The binder covers a largely hydrophobic patch on the bacterial toxin HicA, formed by the N-terminal helix, parts of two other helices and the glycine-rich C-terminal tail. It is a nanobody, numbered here sequentially along the chain rather than by an antibody scheme.

Target sequence: MGQFEKILLKILCGTKDKDIDFADLCKVLGHLDFKERISGSHHIFHKDGMDEIINIQPNGSKAKPYQVKQVRQIILKYKLGGGIDA

Starting nanobody: QVQLQESGGGLVQAGGSLRLSCATSTHLSNFQVYAWFRQAPGKEREFVAVLLRILGLTDYANSVKNRFTISRDNAKNTVYLQMNSLKPEDTAVYYCAAGQDQGYFRQPGEYDNWGQGTQVTVSS

This is the structural model for those sequences.
Amino acid sequence: MGQFEKILLKILCGTKDKDIDFADLCKVLGHLDFKERISGSHHIFHKDGMDEIINIQPNGSKAKPYQVKQVRQIILKYKLGGGIDA
Amino acid sequence: QVQLQESGGGLVQAGGSLRLSCATSTHLSNFQVYAWFRQAPGKEREFVAVLLRILGLTDYANSVKNRFTISRDNAKNTVYLQMNSLKPEDTAVYYCAAGQDQGYFRQPGEYDNWGQGTQVTVSS
């Protein structure tokens, strides 16, 4: 299992929101085809076909737990990452 | 509504293997997540394994990692749990579950549909 999949599982699990690196959260959004714009300390993510804009800032090296929750909710709402039945 | 039916449980010696099956009455694509839970006497139902529709991702409880494998057969509308290197502490009733929310997948309360369970007994 690749690093992206491990981070995605960690986000979806919902029990590790305090232990998500900010860089990893940004990597997951990039792999889900969000486009990133950086304004000061803000990393602003958007994706074609979505109204929501994800605006996140680091807390040291970590993502803020409530922002991890916001990202999880968007992934689940729009079923991002695709689902391919084997 | 939707039926989940576990089978394949039984009595096995420590170190042995079993494969559990969870047959569904509907197409597997109708749910976003499938999981196995287990419950030993006097204990709460605990997470064992999950299969997410997102990328076909799987996850496992630490106690079963590298010994158990969750899989599916879409043509048979069946989810499996291959259990290898079984230990007496694996003795429990094993439950199949299905749900529509792929988040918080280790929590039994996130699942809408459950099987009746199949007993697995591992003797020393």

At the start, L55 and L57 in the binder's CDR2 lie against target F4, E5, L8, L9 and G81. In CDR3, Y104, F105 and R106 cover target L9, L12, C13, G14 and R72, while framework residues R72 and N74 hydrogen-bond to the backbone of the target's tail.

All structures and binding changes here are computed, and none has been checked by experiment. Each candidate is compared with its parent, the best design up to that point.

## Candidate 1

The R53Y, I54T, L55F and Q102E variant is predicted to be far less able to bind HicA, and it has no reliable bound structure. In the parent, L55 rests on target F4 and G81, while I54 grazes target L8, L12 and L80. A polar threonine may suit those leucines poorly, but the loss can't be pinned on any one of four mutations.

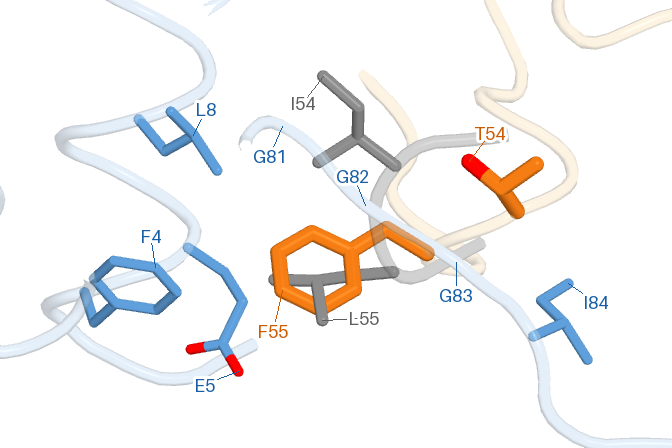
Binder L55F and I54T near target F4, L8 and G81, with old side chains gray, new ones orange and target residues blue. Here and below, any dashes link polar atoms that lie close in one sampled model; the text follows the consensus of the predictions, so the two can differ.

## Candidate 2

For D59N, Q102F, Y104L and F105Q, the computed outcome is a large loss. The parent's Y104 hydrogen-bonds to target R72, and its F105 covers target L9, L12 and C13. The variant can't be placed with confidence, plausibly because both rings are gone and a polar glutamine would face hydrophobic surface.

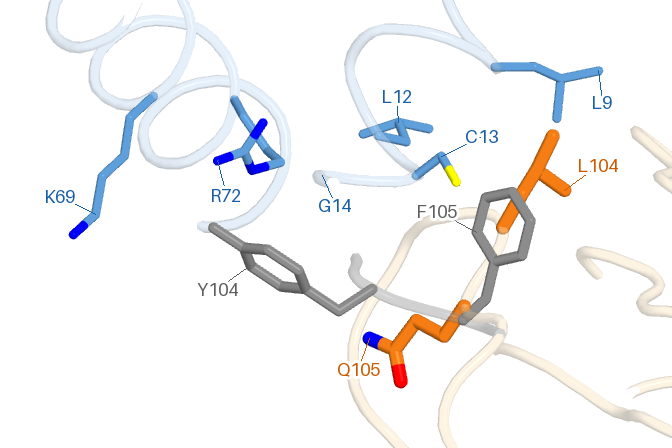
Y104L and F105Q overlaid on the parent's pose, beside target L9, L12, C13 and R72.

## Candidate 3

With S29Y, R53D, L57W and Y104S in place, predicted binding falls sharply and no convincing complex forms. Serine is probably too short to replace the tyrosine against target G14 and R72. Tryptophan could also crowd target E5, L8 and L9, where leucine fits, though these effects aren't separated.

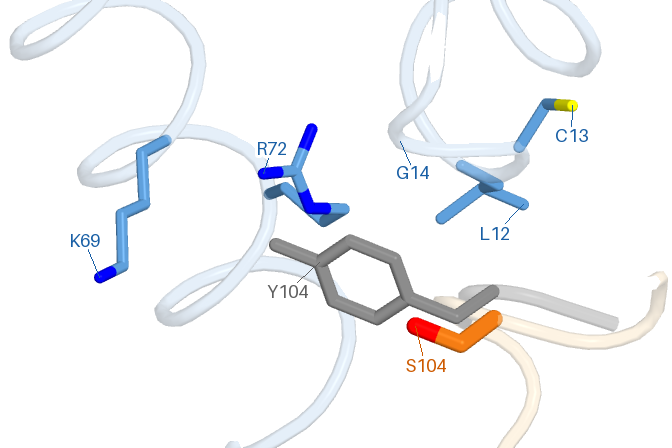
Y104S superimposed on the parent's pose, near target L12, G14 and R72.

## Candidate 4

The expected effect of L52N and R53Y on affinity is strongly detrimental. Binder L52 only brushes target L9 and L12, and binder R53 skims the tail from G82 to D85. Such light contacts don't readily explain why the variant lacks a dependable pose, though the pair may help shape CDR2.

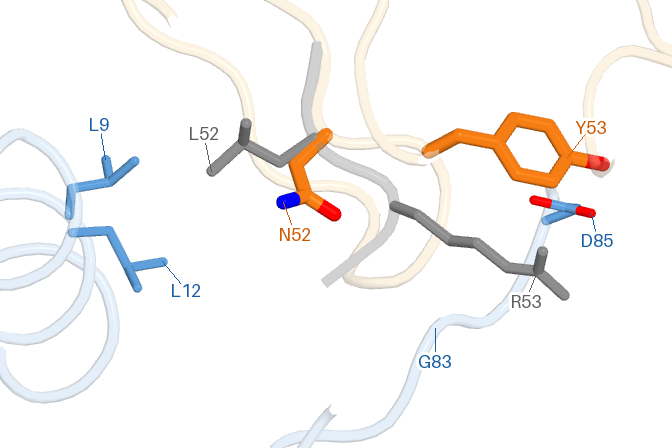
R53Y and L52N laid onto the parent's pose, with target L9, L12, G83 and D85.

## Candidate 5

Y104K alone is predicted to leave the nanobody much less able to bind, with no trustworthy placement. The tyrosine lies against target G14 and R72, hydrogen-bonds to that arginine and pairs its backbone with target L12. Lysine removes the ring and would bring a positive charge close to the arginine, and either could account for the loss.

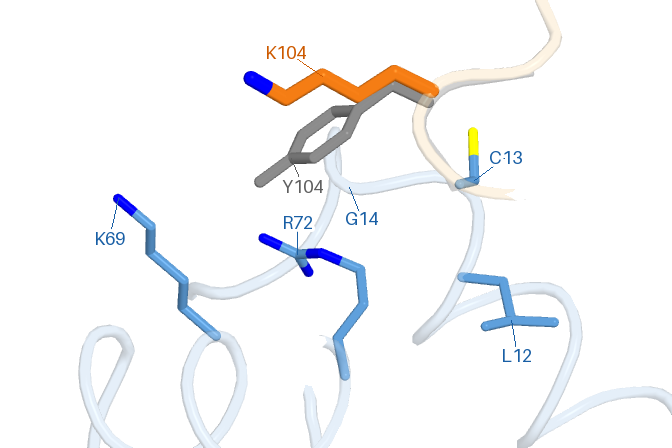
Y104K beside target L12, G14, K69 and R72.

## Candidate 6

The modelled result of R53K, I54L, F105L and R106H is a large loss of binding. The mutations look fairly conservative, yet no clear binding mode survives. Leucine may cover target L9, L12 and C13 less fully than phenylalanine, and histidine may miss the arginine's contact with C13, but the CDR2 changes could matter as much.

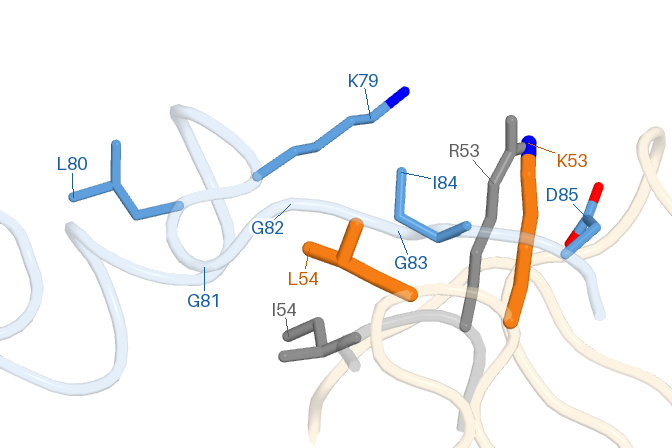
I54L and R53K on the parent's pose, along target residues K79 to D85.

## Candidate 7

With G103Y, computed binding drops steeply. The parent's glycine makes only glancing contact with target L12 and L76, right beside binder Y104. There is no reliable structure to inspect, but a bulky ring here may not fit without displacing that neighbour.

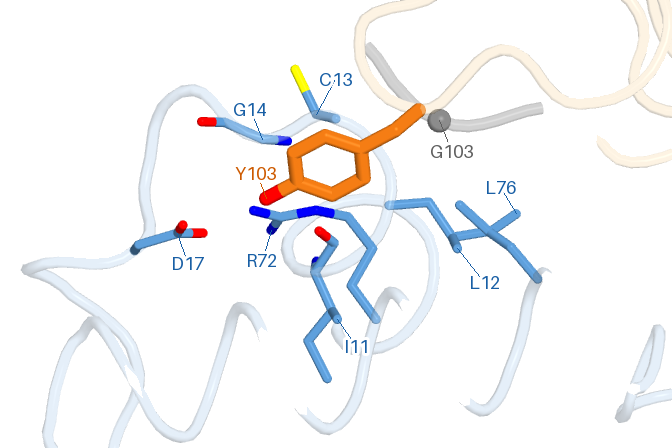
G103Y overlaid on the parent's pose, among target L12, R72 and L76.

## Candidate 8

The predicted effect of L55Q on affinity is severely detrimental, and the pose becomes uncertain. Leucine sits against target F4 and G81, with a backbone hydrogen bond to G82. Glutamine is similar in size but polar, which suggests that this site needs a hydrophobic side chain.

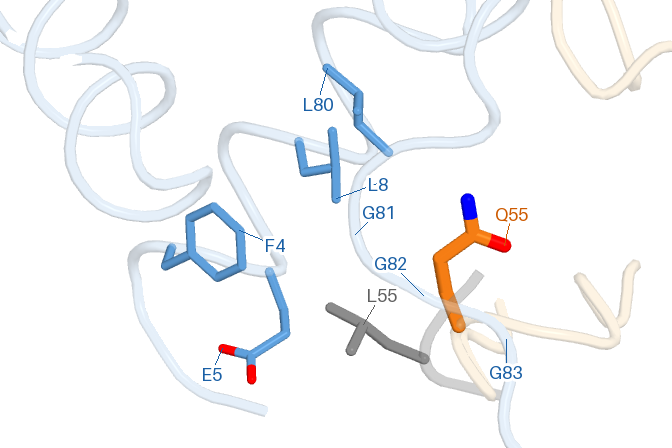
L55Q placed on the parent's pose, near target F4, G81 and G82.

## Candidate 9

The G103S variant is predicted to be better able to bind. Where glycine only grazed target L12 and L76, serine settles against target R72, and binder Y104 gains a backbone hydrogen bond with target C13. Given the tyrosine result, there seems to be room for a small side chain but not a large one. This becomes the parent.

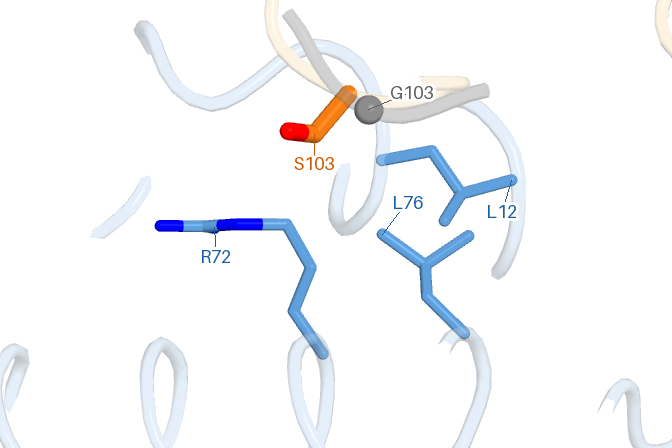
G103S with target L12, R72 and L76.

## Candidate 10

For L57A with F105N, the computed outcome is a heavy loss, with no credible complex. In the parent, L57 covers target E5, L8 and L9, and F105 continues along the same helix to C13. Shortening one and making the other polar probably removes much of that hydrophobic packing.

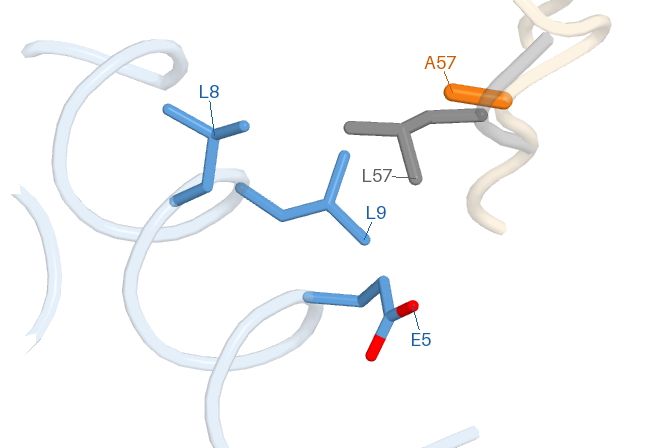
L57A superimposed on the parent's pose, facing target E5, L8 and L9.

## Candidate 11

With Q32N, L55F, G56S and Q107L in place, predicted binding rises. Binder F55 keeps the leucine's contacts with target F4 and G81, reaches target L8 and L32 as well, and forms a backbone hydrogen bond with G81. Binder N32 and L107 make no steady contact, S56 only brushes target I84, and binder R106 leaves target C13.

Fuller occupation of a hydrophobic pocket is the likeliest explanation, although L55F isn't isolated here. All four mutations carry forward.

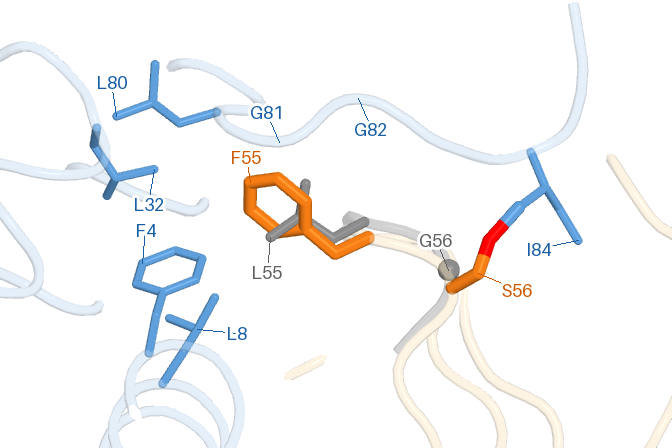
L55F and G56S with target F4, L8, L32, G81 and I84.

## Candidate 12

The expected effect of I54V on affinity is strongly detrimental. Isoleucine rests on target L80, whereas the shorter valine meets target L8 and L12. Binder R53 and R72 both lose salt bridges to target D85, and binder S103 comes off target R72. A new hydrogen bond from binder N74 to the D85 backbone doesn't compensate. That one extra carbon may help position the target's tail.

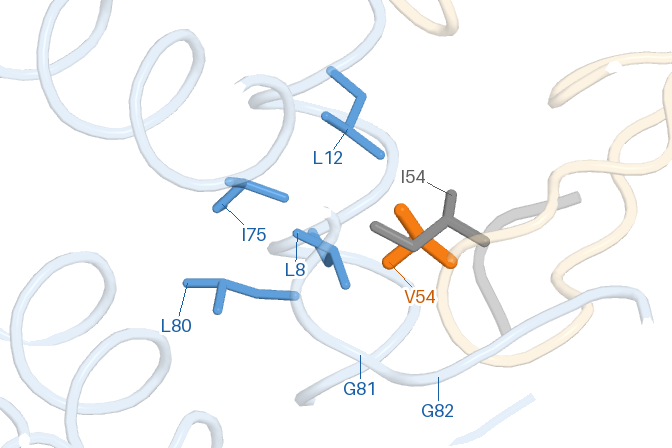
I54V among target L8, L12, I75 and L80.

## Candidate 13

The S56G reversion is predicted to leave the nanobody about as able to bind. Serine's faint contact with target I84 disappears, as does the salt bridge between binder R72 and target D85, so neither seems to contribute much. The parent keeps S56.

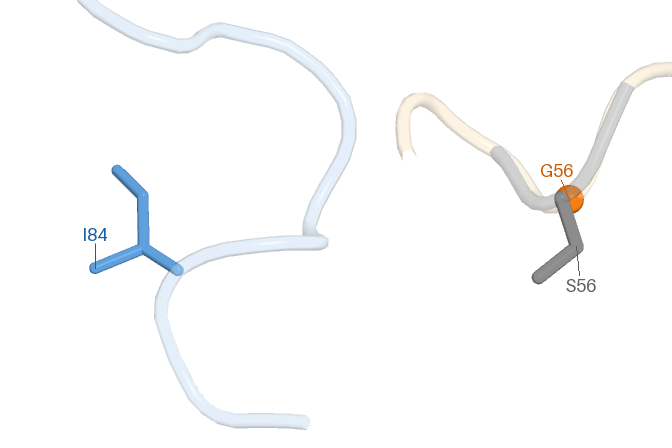
S56G next to target I84.

## Candidate 14

Reverting with F55L and L107Q gives a large predicted loss and no dependable pose. Binder L107 has no steady target contact, while F55 touches target F4, L8, L32 and G81, so the ring is the more likely cause. The contacts don't fully explain the size of the drop, since earlier parents dock with both L55 and Q107.

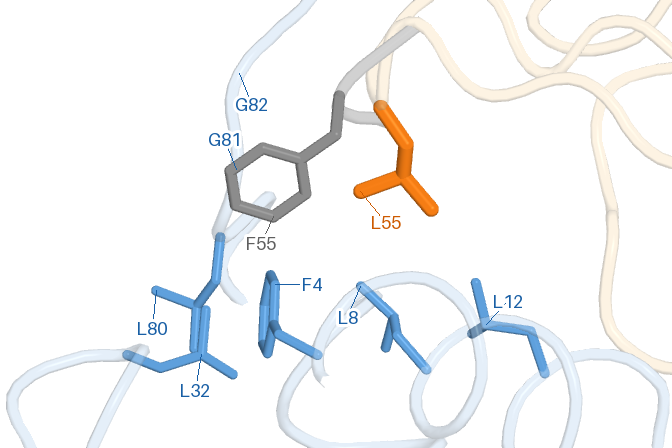
F55L laid onto the parent's pose, near target F4, L8, L32 and G81.

## Candidate 15

With F55G and Y104R, modelled binding falls a long way, and the nanobody has no convincing placement. Glycine would empty the pocket beside target F4, L8 and L32. Arginine, like the earlier lysine, would put a positive charge near target R72. Either change could be responsible.

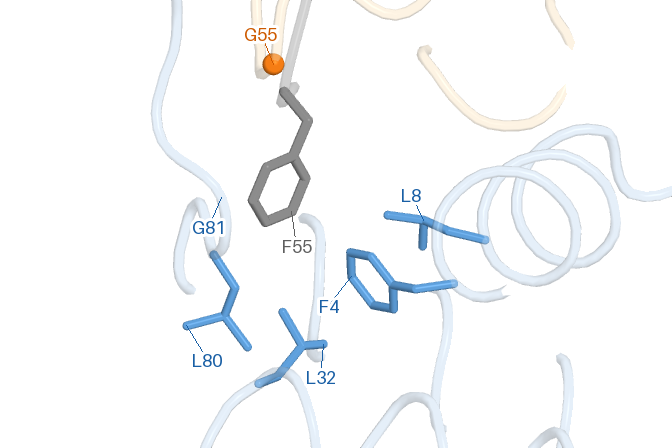
F55G on the parent's pose, with target F4, L8 and L32.

## Candidate 16

The predicted effect of F31L and E110R on affinity is beneficial. Neither position contacts the target steadily before or after, and the salt bridge from binder R72 to target D85 is lost, so the contacts don't explain the gain. An indirect effect on loop shape is possible. Both mutations join the parent.

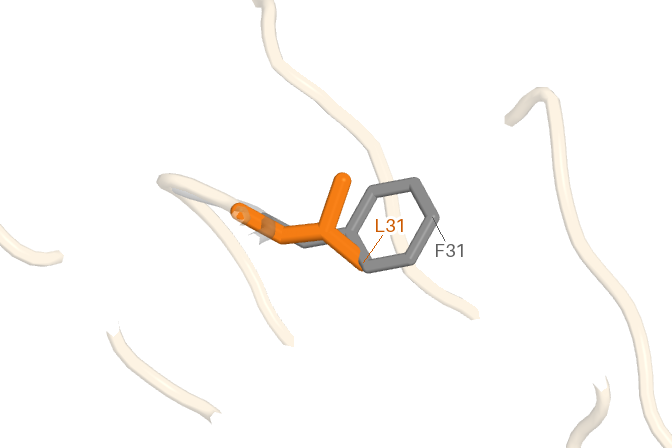
F31L, with no target residue close enough to draw.

## Candidate 17

The Y34L variant is expected to bind about as well as the parent. Neither side chain makes lasting contact with HicA, and leucine apparently serves well enough within the nanobody. The mutation isn't kept.

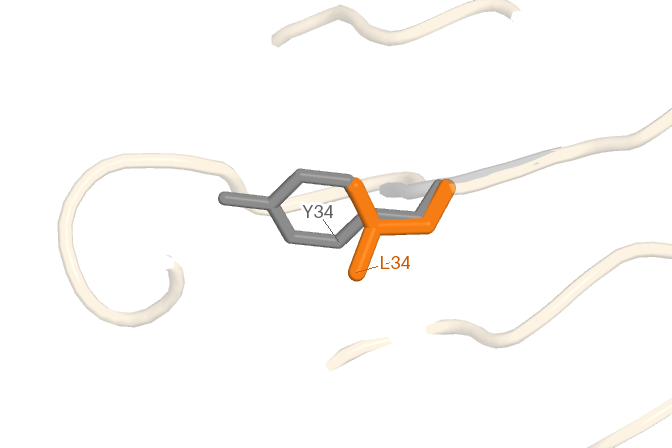
Y34L, with no target residue near enough to show.

## Candidate 18

For Y34V, F55G, S56G and R110K, the computed outcome is a large loss. The pose shifts, and binder I54 comes away from target L80. Binder G55 makes backbone hydrogen bonds with target G81 and G82, but the ring's contacts with F4, L8 and L32 are gone. The other three positions touch little or nothing, which suggests, without proving, that backbone bonds can't make up for an empty pocket.

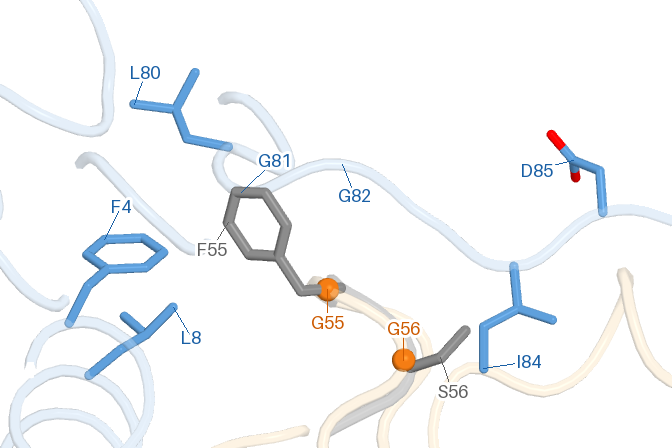
F55G and S56G near target F4, L8, G81, G82 and I84.

## The best design and what the predictions favor

Candidate 16 is the best overall, carrying F31L, Q32N, L55F, G56S, G103S, Q107L and E110R. It is predicted to bind far better than the starting nanobody, though confidence in its modelled interface is only moderate.

Final sequence: QVQLQESGGGLVQAGGSLRLSCATSTHLSNLNVYAWFRQAPGKEREFVAVLLRIFSLTDYANSVKNRFTISRDNAKNTVYLQMNSLKPEDTAVYYCAAGQDQSYFRLPGRYDNWGQGTQVTVSS

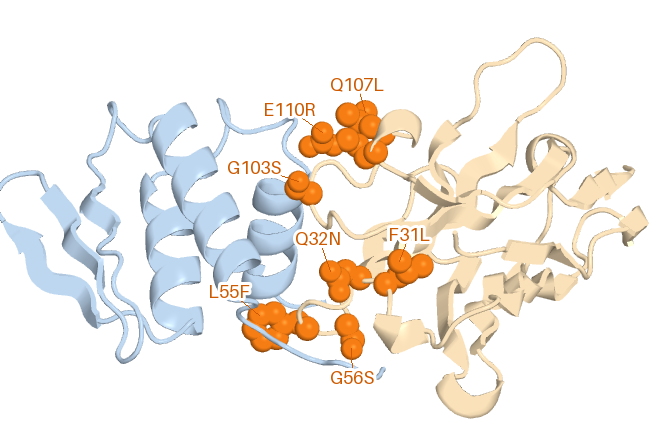
The final complex, with HicA pale blue, the nanobody pale orange and side chains that differ from the start as orange spheres.

The predictions favor hydrophobic packing from two loops, supported by backbone hydrogen bonds. In CDR2, that means isoleucine at 54 against target L80 and G81, a large hydrophobic residue such as phenylalanine at 55 for the pocket of target F4, L8 and L32, and leucine at 57 on the first helix. Binder D59 adds a contact with target L9.

In CDR3, they favor a small serine at 103, tyrosine at 104 to meet target G14 and R72, and phenylalanine at 105 over target L9, L12 and C13. The case for binder L57 and F105 is less direct, because both are only changed alongside other residues.

They disfavor a polar residue or glycine at binder position 55, shortening 54 to valine, a bulky ring at 103 and a positive charge at 104. Binder positions 34 and 56 tolerate the single changes tried, and the salt bridge from binder R72 to target D85 appears dispensable.